Mutating a minibinder against an AgmX/PglI C-terminal domain

The binder covers a surface where a helix rich in lysine and arginine lies beside a strand with backbone groups free for hydrogen bonding, with hydrophobic side chains between them. This surface belongs to an AgmX/PglI C-terminal domain-containing protein from Nannocystis. All structures and binding effects described here are computed, not measured.

Target sequence: MLLTTIVTATTPARAGDGSLEKDEIRKVVKTHIQEIRSCYNEGLSRKPTMAGKLTVDFEIAAGGEVSSSQIQQGSTLADPKVEGCVAAAVQSWKFPAPTGGSVHVSYPFEFAPG

Starting minibinder, 71 residues: QRKLTFDELLQIILNMSDEEFEEMLEELKPPKELAEKMREFYEAMADGNIAKYNQLSDRILQEFLDYVNSQ

A model of the two together, with the target as the first chain:
Amino acid sequence: MLLTTIVTATTPARAGDGSLEKDEIRKVVKTHIQEIRSCYNEGLSRKPTMAGKLTVDFEIAAGGEVSSSQIQQGSTLADPKVEGCVAAAVQSWKFPAPTGGSVHVSYPFEFAPG
Amino acid sequence: QRKLTFDELLQIILNMSDEEFEEMLEELKPPKELAEKMREFYEAMADGNIAKYNQLSDRILQEFLDYVNSQ
């Protein structure tokens, strides 16, 4: 008697299950990506060769709201206006409600002229 | 007349799941090179890779839009 009943219980409930899946976070970022691009385009209008990396540290509250959003130290874009614009955009986003509490995310954005 | 605008198509793609995006390509069967560029475009958006997104430019999305509207 072969049973597949154990096939799905393979989520051994091991430590490390996030309260919000990575793909769900990526989808929300994708949905809002034009806001990030718009921030960068404003920077390009001031410095046409602006390029670099900008990592946003943000907290997703239990209700799915972003409760904090800040630029991580060591970002290489080095433009306070673009940094502020990106952090503010992320602050306004809504995510699916995490299970089990809040979620901290570090999300990198890479910028270069096209 | 069922023509999509550039902004409408972009919003549709931005809101697609990975499965929906692949189903769209499978159904529309764009030329191979255009399909590959659309996958790169889709992944760049999901990854926050604005550099890659800008490198691919709006030209690829416009080419895909023209293809879709010709079907």
């Amino acid at each position: 008697m072969l049973l597949t009943t154990i096939v799905t219980a393979t989520t051994p409930a091991r430590a490390g299950d996030g309260s919000l899946e990575k793909d769900e976070i990526r989808k929300v970022v994708k949905t809002h990506i034009q806001e990030i691009r718009s921030c960068y385009n404003e920077g390009l209008s001031r410095k046409p060769t602006m390029a670099g990396k900008l990592t946003v540290d943000f907290e997703i509250a239990a209700g799915g709201e972003v409760s904090s959003s800040q630029i991580q130290q060591g970002s290489t874009l080095a433009d306070p206006k673009v940094e502020g614009c990106v952090a503010a955009a992320v602050q306004s986003w809504k995510f699916p409600a995490p299970t089990g509490g809040s979620v901290h995310v570090s999300y990198p954005f890479e910028f270069a002229p096209g | 007349q069922r023509k999509l605008t550039f902004d409408e198509l972009l919003q549709i793609i931005l809101n697609m799941s990975d499965e929906e995006f692949e189903e769209m390509l499978e159904e529309l069967k764009p030329p191979k090179e255009l399909a590959e560029k659309m996958r790169e475009f889709y992944e760049a958006m999901a990854d926050g890779n604005i550099a890659k997104y800008n490198q691919l430019s709006d030209r690829i999305l416009q080419e895909f839009l023209d293809y879709v509207n010709s079907q």

On the target helix, Arg26 forms salt bridges with binder Glu43 and Asp47, while Lys30 is surrounded by parts of the binder's first and third helices. Further along, target Gln34 and Arg37 meet the fourth helix. On the strand, target Glu110 pairs its backbone with those of binder Gly48, Ile50 and Ala51. Each mutant is made from, and compared with, the best binder so far, called the parent.

Gly48→Asp is predicted to be very harmful. Gly48 lies in the loop between the third and fourth helices, against the target strand, and the mutant cannot be placed reliably on the target. Glycine fits tight spaces and allows unusual backbone angles, so aspartate may crowd the strand or distort the loop.

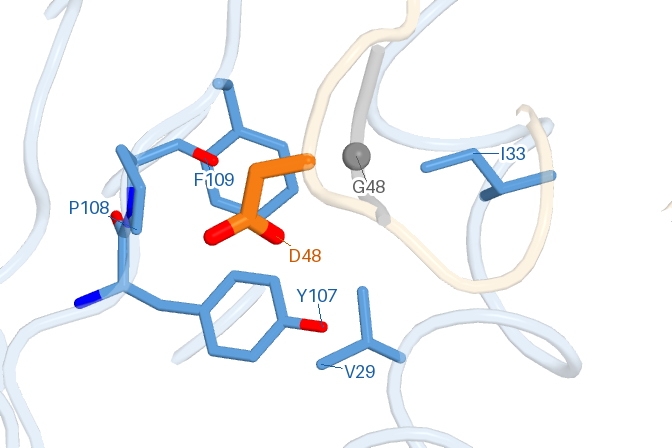
Gly48→Asp, overlaid on the parent's pose near target Val29, Ile33, Tyr107 and Phe109, with the old side chain gray, the new one orange and target residues blue. Here and below, any dashes link polar atoms that lie close in one sampled model; only those that persist from model to model count as bonds in the text.

Glu43→Lys with Asp47→Gly is also predicted to do great harm. Both acidic partners of target Arg26 disappear from the third helix, and no dependable complex emerges. Facing arginine with a positive charge in place of negative ones is a plausible cause, though glycine could also loosen the helix.

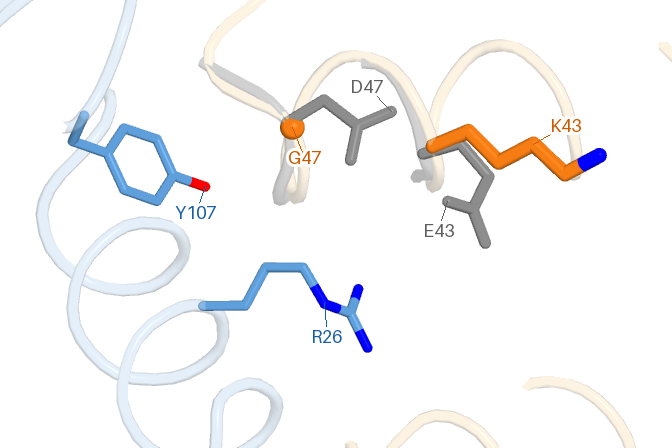
Glu43→Lys and Asp47→Gly beside target Arg26 and Tyr107.

Leu4→Pro with Ile12→Met is predicted to be harmless. Neither position, in the opening loop and first helix respectively, keeps steady contact with the target before or after. A tie does not replace the parent.

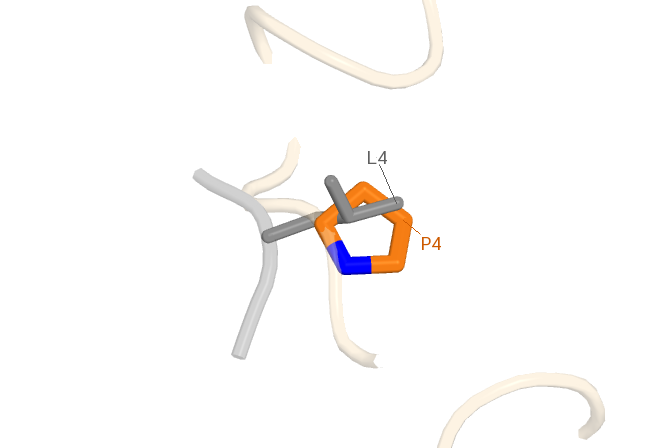
Leu4→Pro, with no target residue near enough to show.

Ala46→Lys comes out as harmless in the prediction. Like alanine, this third-helix lysine rests against target Lys30 and hydrogen-bonds through its backbone to Tyr107. It adds packing against target Arg26 but brings like charges together, and binder Leu14 stops touching Lys30. These effects may cancel, and the parent stays.

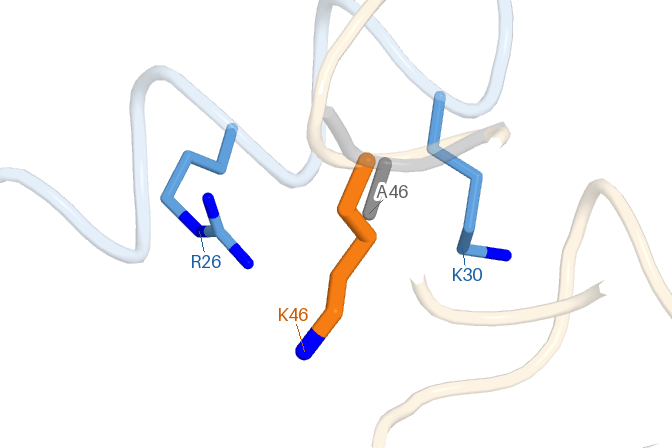
Ala46→Lys beside target Arg26 and Lys30.

For Leu10→Tyr with Tyr53→His, the prediction is severe harm. In the parent, first-helix Leu10 only grazes target Gln34, whereas fourth-helix Tyr53 hydrogen-bonds to Gln34 and lies against it and Arg37. Histidine may be too short to do the same, but the mutant has no trustworthy placement, and either mutation could be responsible.

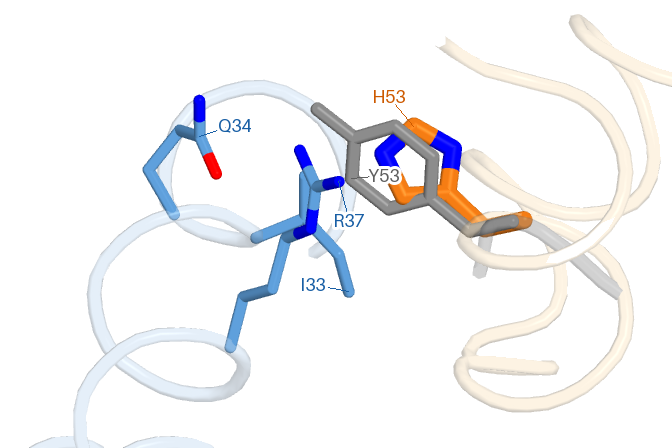
Tyr53→His near target Ile33, Gln34 and Arg37.

Asn54→Tyr is predicted to be strongly harmful. The fourth-helix asparagine hydrogen-bonds to target Arg37, and with tyrosine the binding arrangement becomes uncertain. A bulky ring probably cannot stand in for the compact amide here.

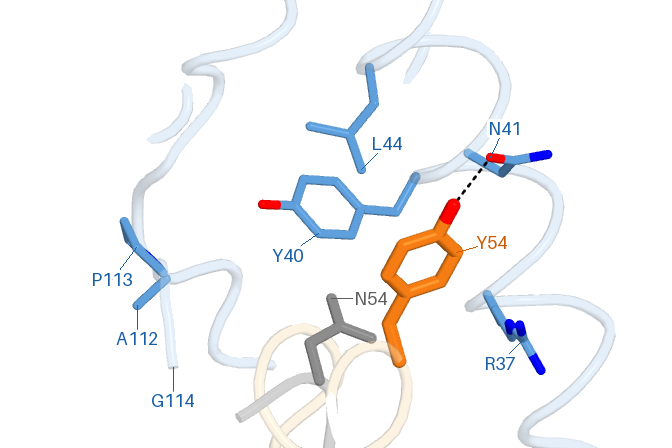
Asn54→Tyr among target Arg37, Tyr40, Asn41 and Ala112.

Tyr42→Phe is predicted to be harmless, and is not kept. Either ring reaches from the third helix to lie against target Lys30, which suggests that the hydroxyl adds little.

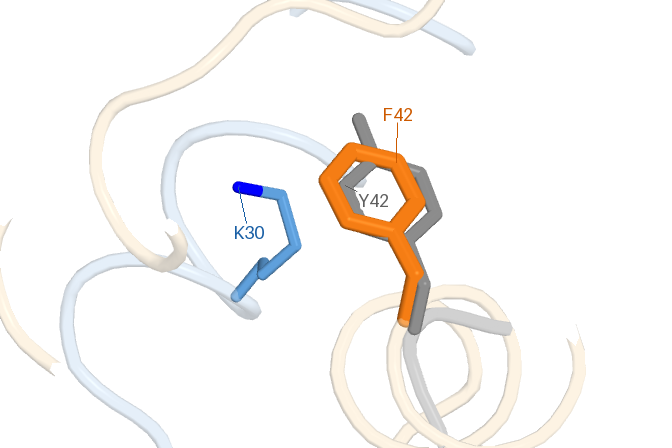
Tyr42→Phe beside target Lys30.

Together, Ile50→Val and Ala51→Gly are predicted to be harmful. Both positions, at the start of the fourth helix, keep their backbone bonds to target Glu110. Valine still touches target Ile36 and Phe111 but trades Ile33 for Arg37, Tyr40 and Phe109, while glycine gives up alanine's packing against Phe111 and Ala112. Binder Asn54 gains a hydrogen bond to target Asn41. The new contacts apparently fail to offset the lost packing or glycine's flexibility.

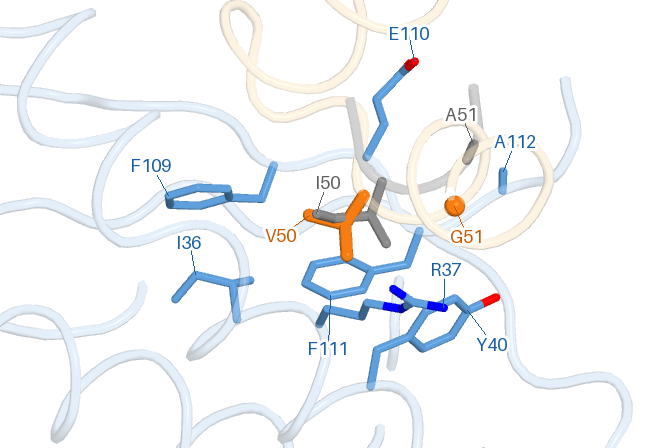
Ile50→Val and Ala51→Gly near target Ile36, Tyr40, Glu110, Phe111 and Ala112.

Ala46→Asn with Gly48→Asp is expected to be very harmful. Both parent residues bond to the target strand through their backbones, and the mutant yields no reliable complex. Asp48 was damaging alone, so this says little about Asn46.

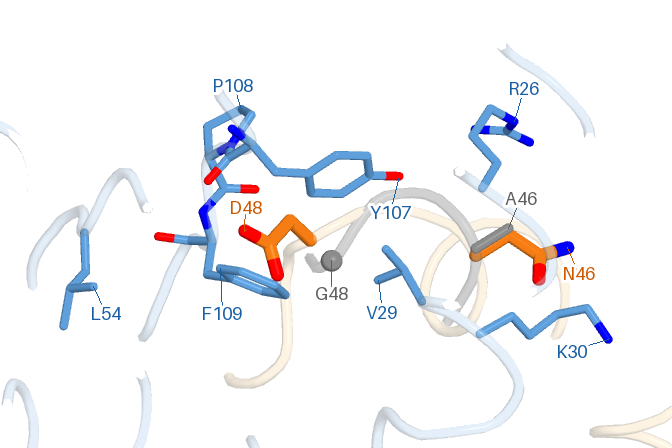
Ala46→Asn and Gly48→Asp, overlaid on the parent's pose near target Arg26, Lys30, Tyr107 and Phe109.

Tyr42→Asp is predicted to be helpful. Aspartate still lies against target Lys30 and adds a salt bridge that neither tyrosine nor phenylalanine can form, the likely source of the gain. Binder Ala46 also picks up contact with target Arg26. Not everything survives: binder Leu14 loses its backbone bond to Lys30, Glu43 its bridge to Arg26, and Tyr53 its packing against Gln34. This mutant becomes the parent, and Asp42 is carried forward.

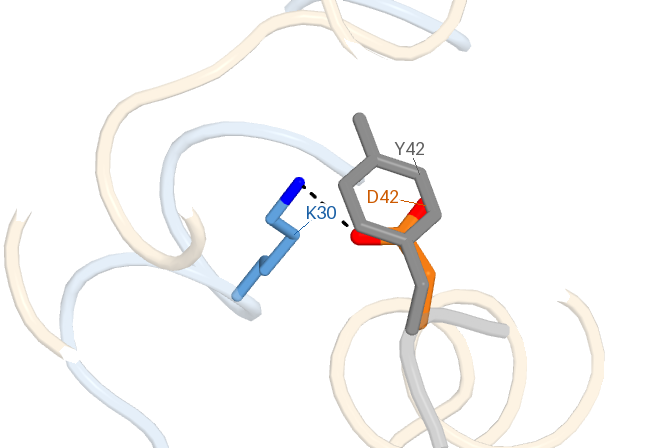
Tyr42→Asp beside target Lys30.

Asp47→Asn with Ile50→Met brings great predicted harm. In the parent, Asp47 pairs with target Arg26, and Ile50 nestles among target Ile33, Ile36, Arg37 and Phe111. The mutant cannot be positioned with confidence. The lost charge, the swap of a branched side chain for a flexible one, or both may be to blame.

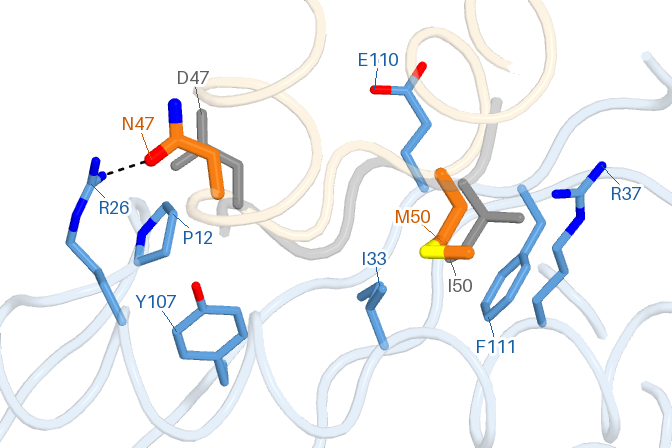
Asp47→Asn and Ile50→Met near target Arg26, Ile33, Arg37 and Phe111.

Asp47→Glu with Gly48→Ala is predicted to be highly harmful. Glutamate keeps the charge but loses the salt bridge, merely brushing target Arg26. Alanine retains the backbone bond to target Glu110 and touches Tyr107 and Phe109. Elsewhere, binder Asp42 and Ala46 lose packing against target Lys30 and Arg26 respectively, and binder Ser57 replaces Tyr53 in bonding to Arg37. Even small additions of bulk around this loop seem able to disturb the wider interface.

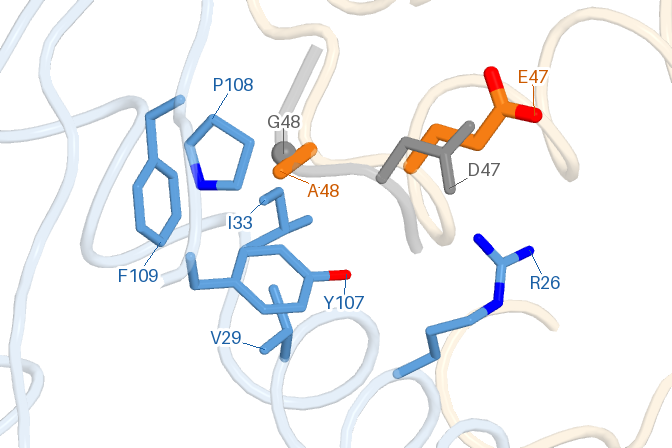
Asp47→Glu and Gly48→Ala near target Arg26, Tyr107, Pro108 and Phe109.

Met45→Glu with Tyr53→Phe is computed to be very harmful. Third-helix Met45 covers target Lys30 and Ile33 in the parent, where Tyr53 hydrogen-bonds to Gln34 and Arg37. No credible complex remains to inspect. Putting a charge beside isoleucine and removing the tyrosine hydroxyl could each be costly.

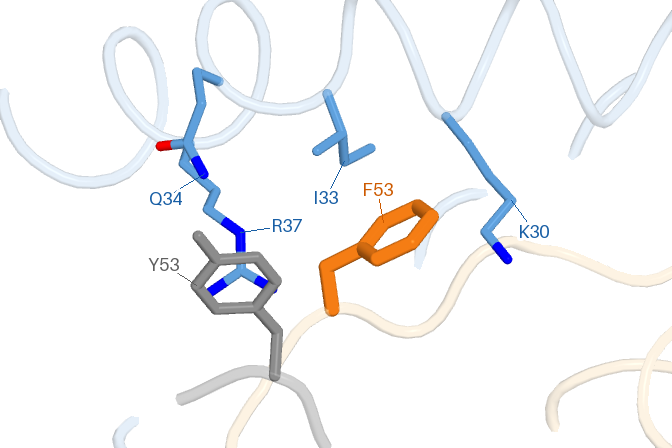
Tyr53→Phe near target Lys30, Ile33, Gln34 and Arg37.

With Ile50→Val and Tyr53→Pro, severe harm is again predicted. Both parent side chains press against the target helix, and the mutant's placement is unresolved. Proline removes the ring and hydroxyl and may bend the fourth helix, although its effect cannot be separated from valine's.

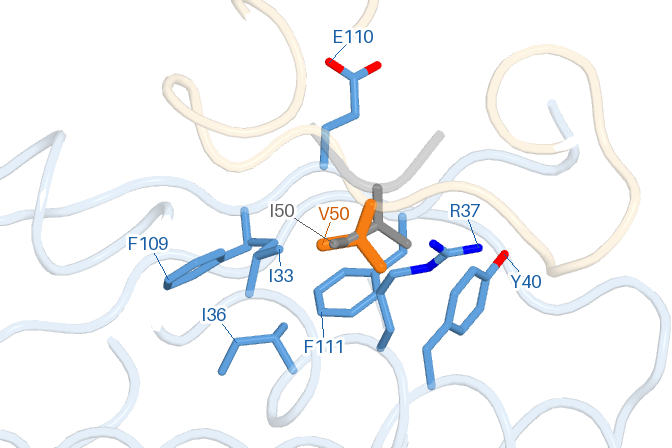
Ile50→Val among target Ile33, Ile36, Arg37 and Phe111.

Ala51→Tyr is predicted to be harmful. Tyrosine keeps the backbone bond to target Glu110 and contact with Phe111 and Ala112, but exchanges packing against Glu110 for Pro113. Binder Ser57 gains a bond to target Arg37, while Asn54 loses one to the Ala112 backbone and Leu14 no longer rests on Lys30. The large ring may nudge the binder out of its fit.

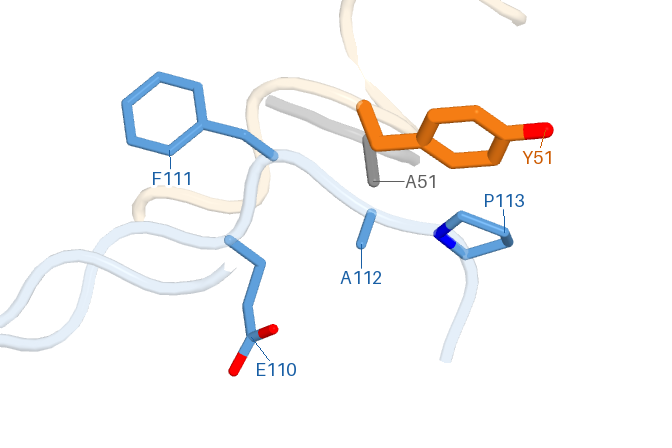
Ala51→Tyr beside target Glu110, Phe111, Ala112 and Pro113.

Ala46→Lys with Leu56→Met is helpful in the prediction, and both mutations are kept. Lys46 preserves alanine's contacts with target Arg26, Lys30 and Tyr107, despite sitting near the arginine's like charge. Position 56, in the fourth helix, has no steady target contact with either residue. Binder Glu43 regains its bridge to Arg26, and Tyr53 regains packing against Gln34 while losing its bond to Arg37. Lys46 alone made no clear difference to the starting design, so the gain may depend on Met56, the Asp42 background or both. The contacts do not settle this.

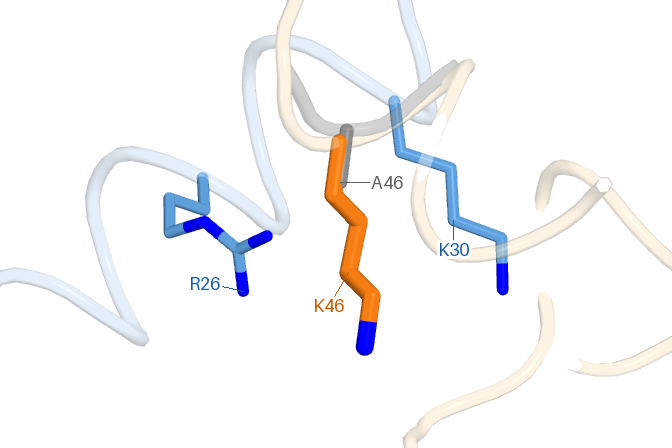
Ala46→Lys beside target Arg26 and Lys30.

The best design overall carries Tyr42→Asp, Ala46→Lys and Leu56→Met. It is predicted to be far better than the start, with a confidently modelled interface.

Final sequence: QRKLTFDELLQIILNMSDEEFEEMLEELKPPKELAEKMREFDEAMKDGNIAKYNQMSDRILQEFLDYVNSQ

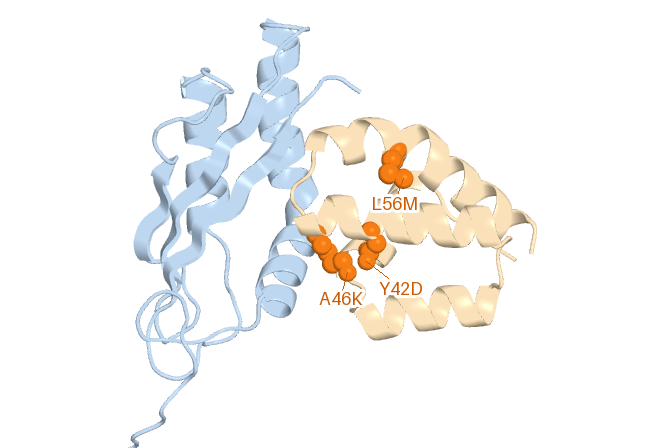
The final complex, with the target pale blue, the binder pale orange and the side chains changed from the start as orange spheres.

Against this target, the predictions favor acidic side chains facing the basic helix: binder Asp42 at target Lys30, and Glu43 and Asp47 at Arg26. At the strand, they favor binder Gly48 and a small Ala51, with backbones paired to target Glu110. Binder Asn54 suits target Arg37, and position 46 accepts alanine or lysine. They also favor keeping hydrophobic Met45 and Ile50 over target Ile33, and Tyr53 at Gln34 and Arg37, although these binder positions, like 43 and 47, change only in double mutants. The changes to avoid are added bulk at 48, 51 or 54, loss of the acids facing Arg26, and combinations that strip packing or put glycine or proline into the contacting helices.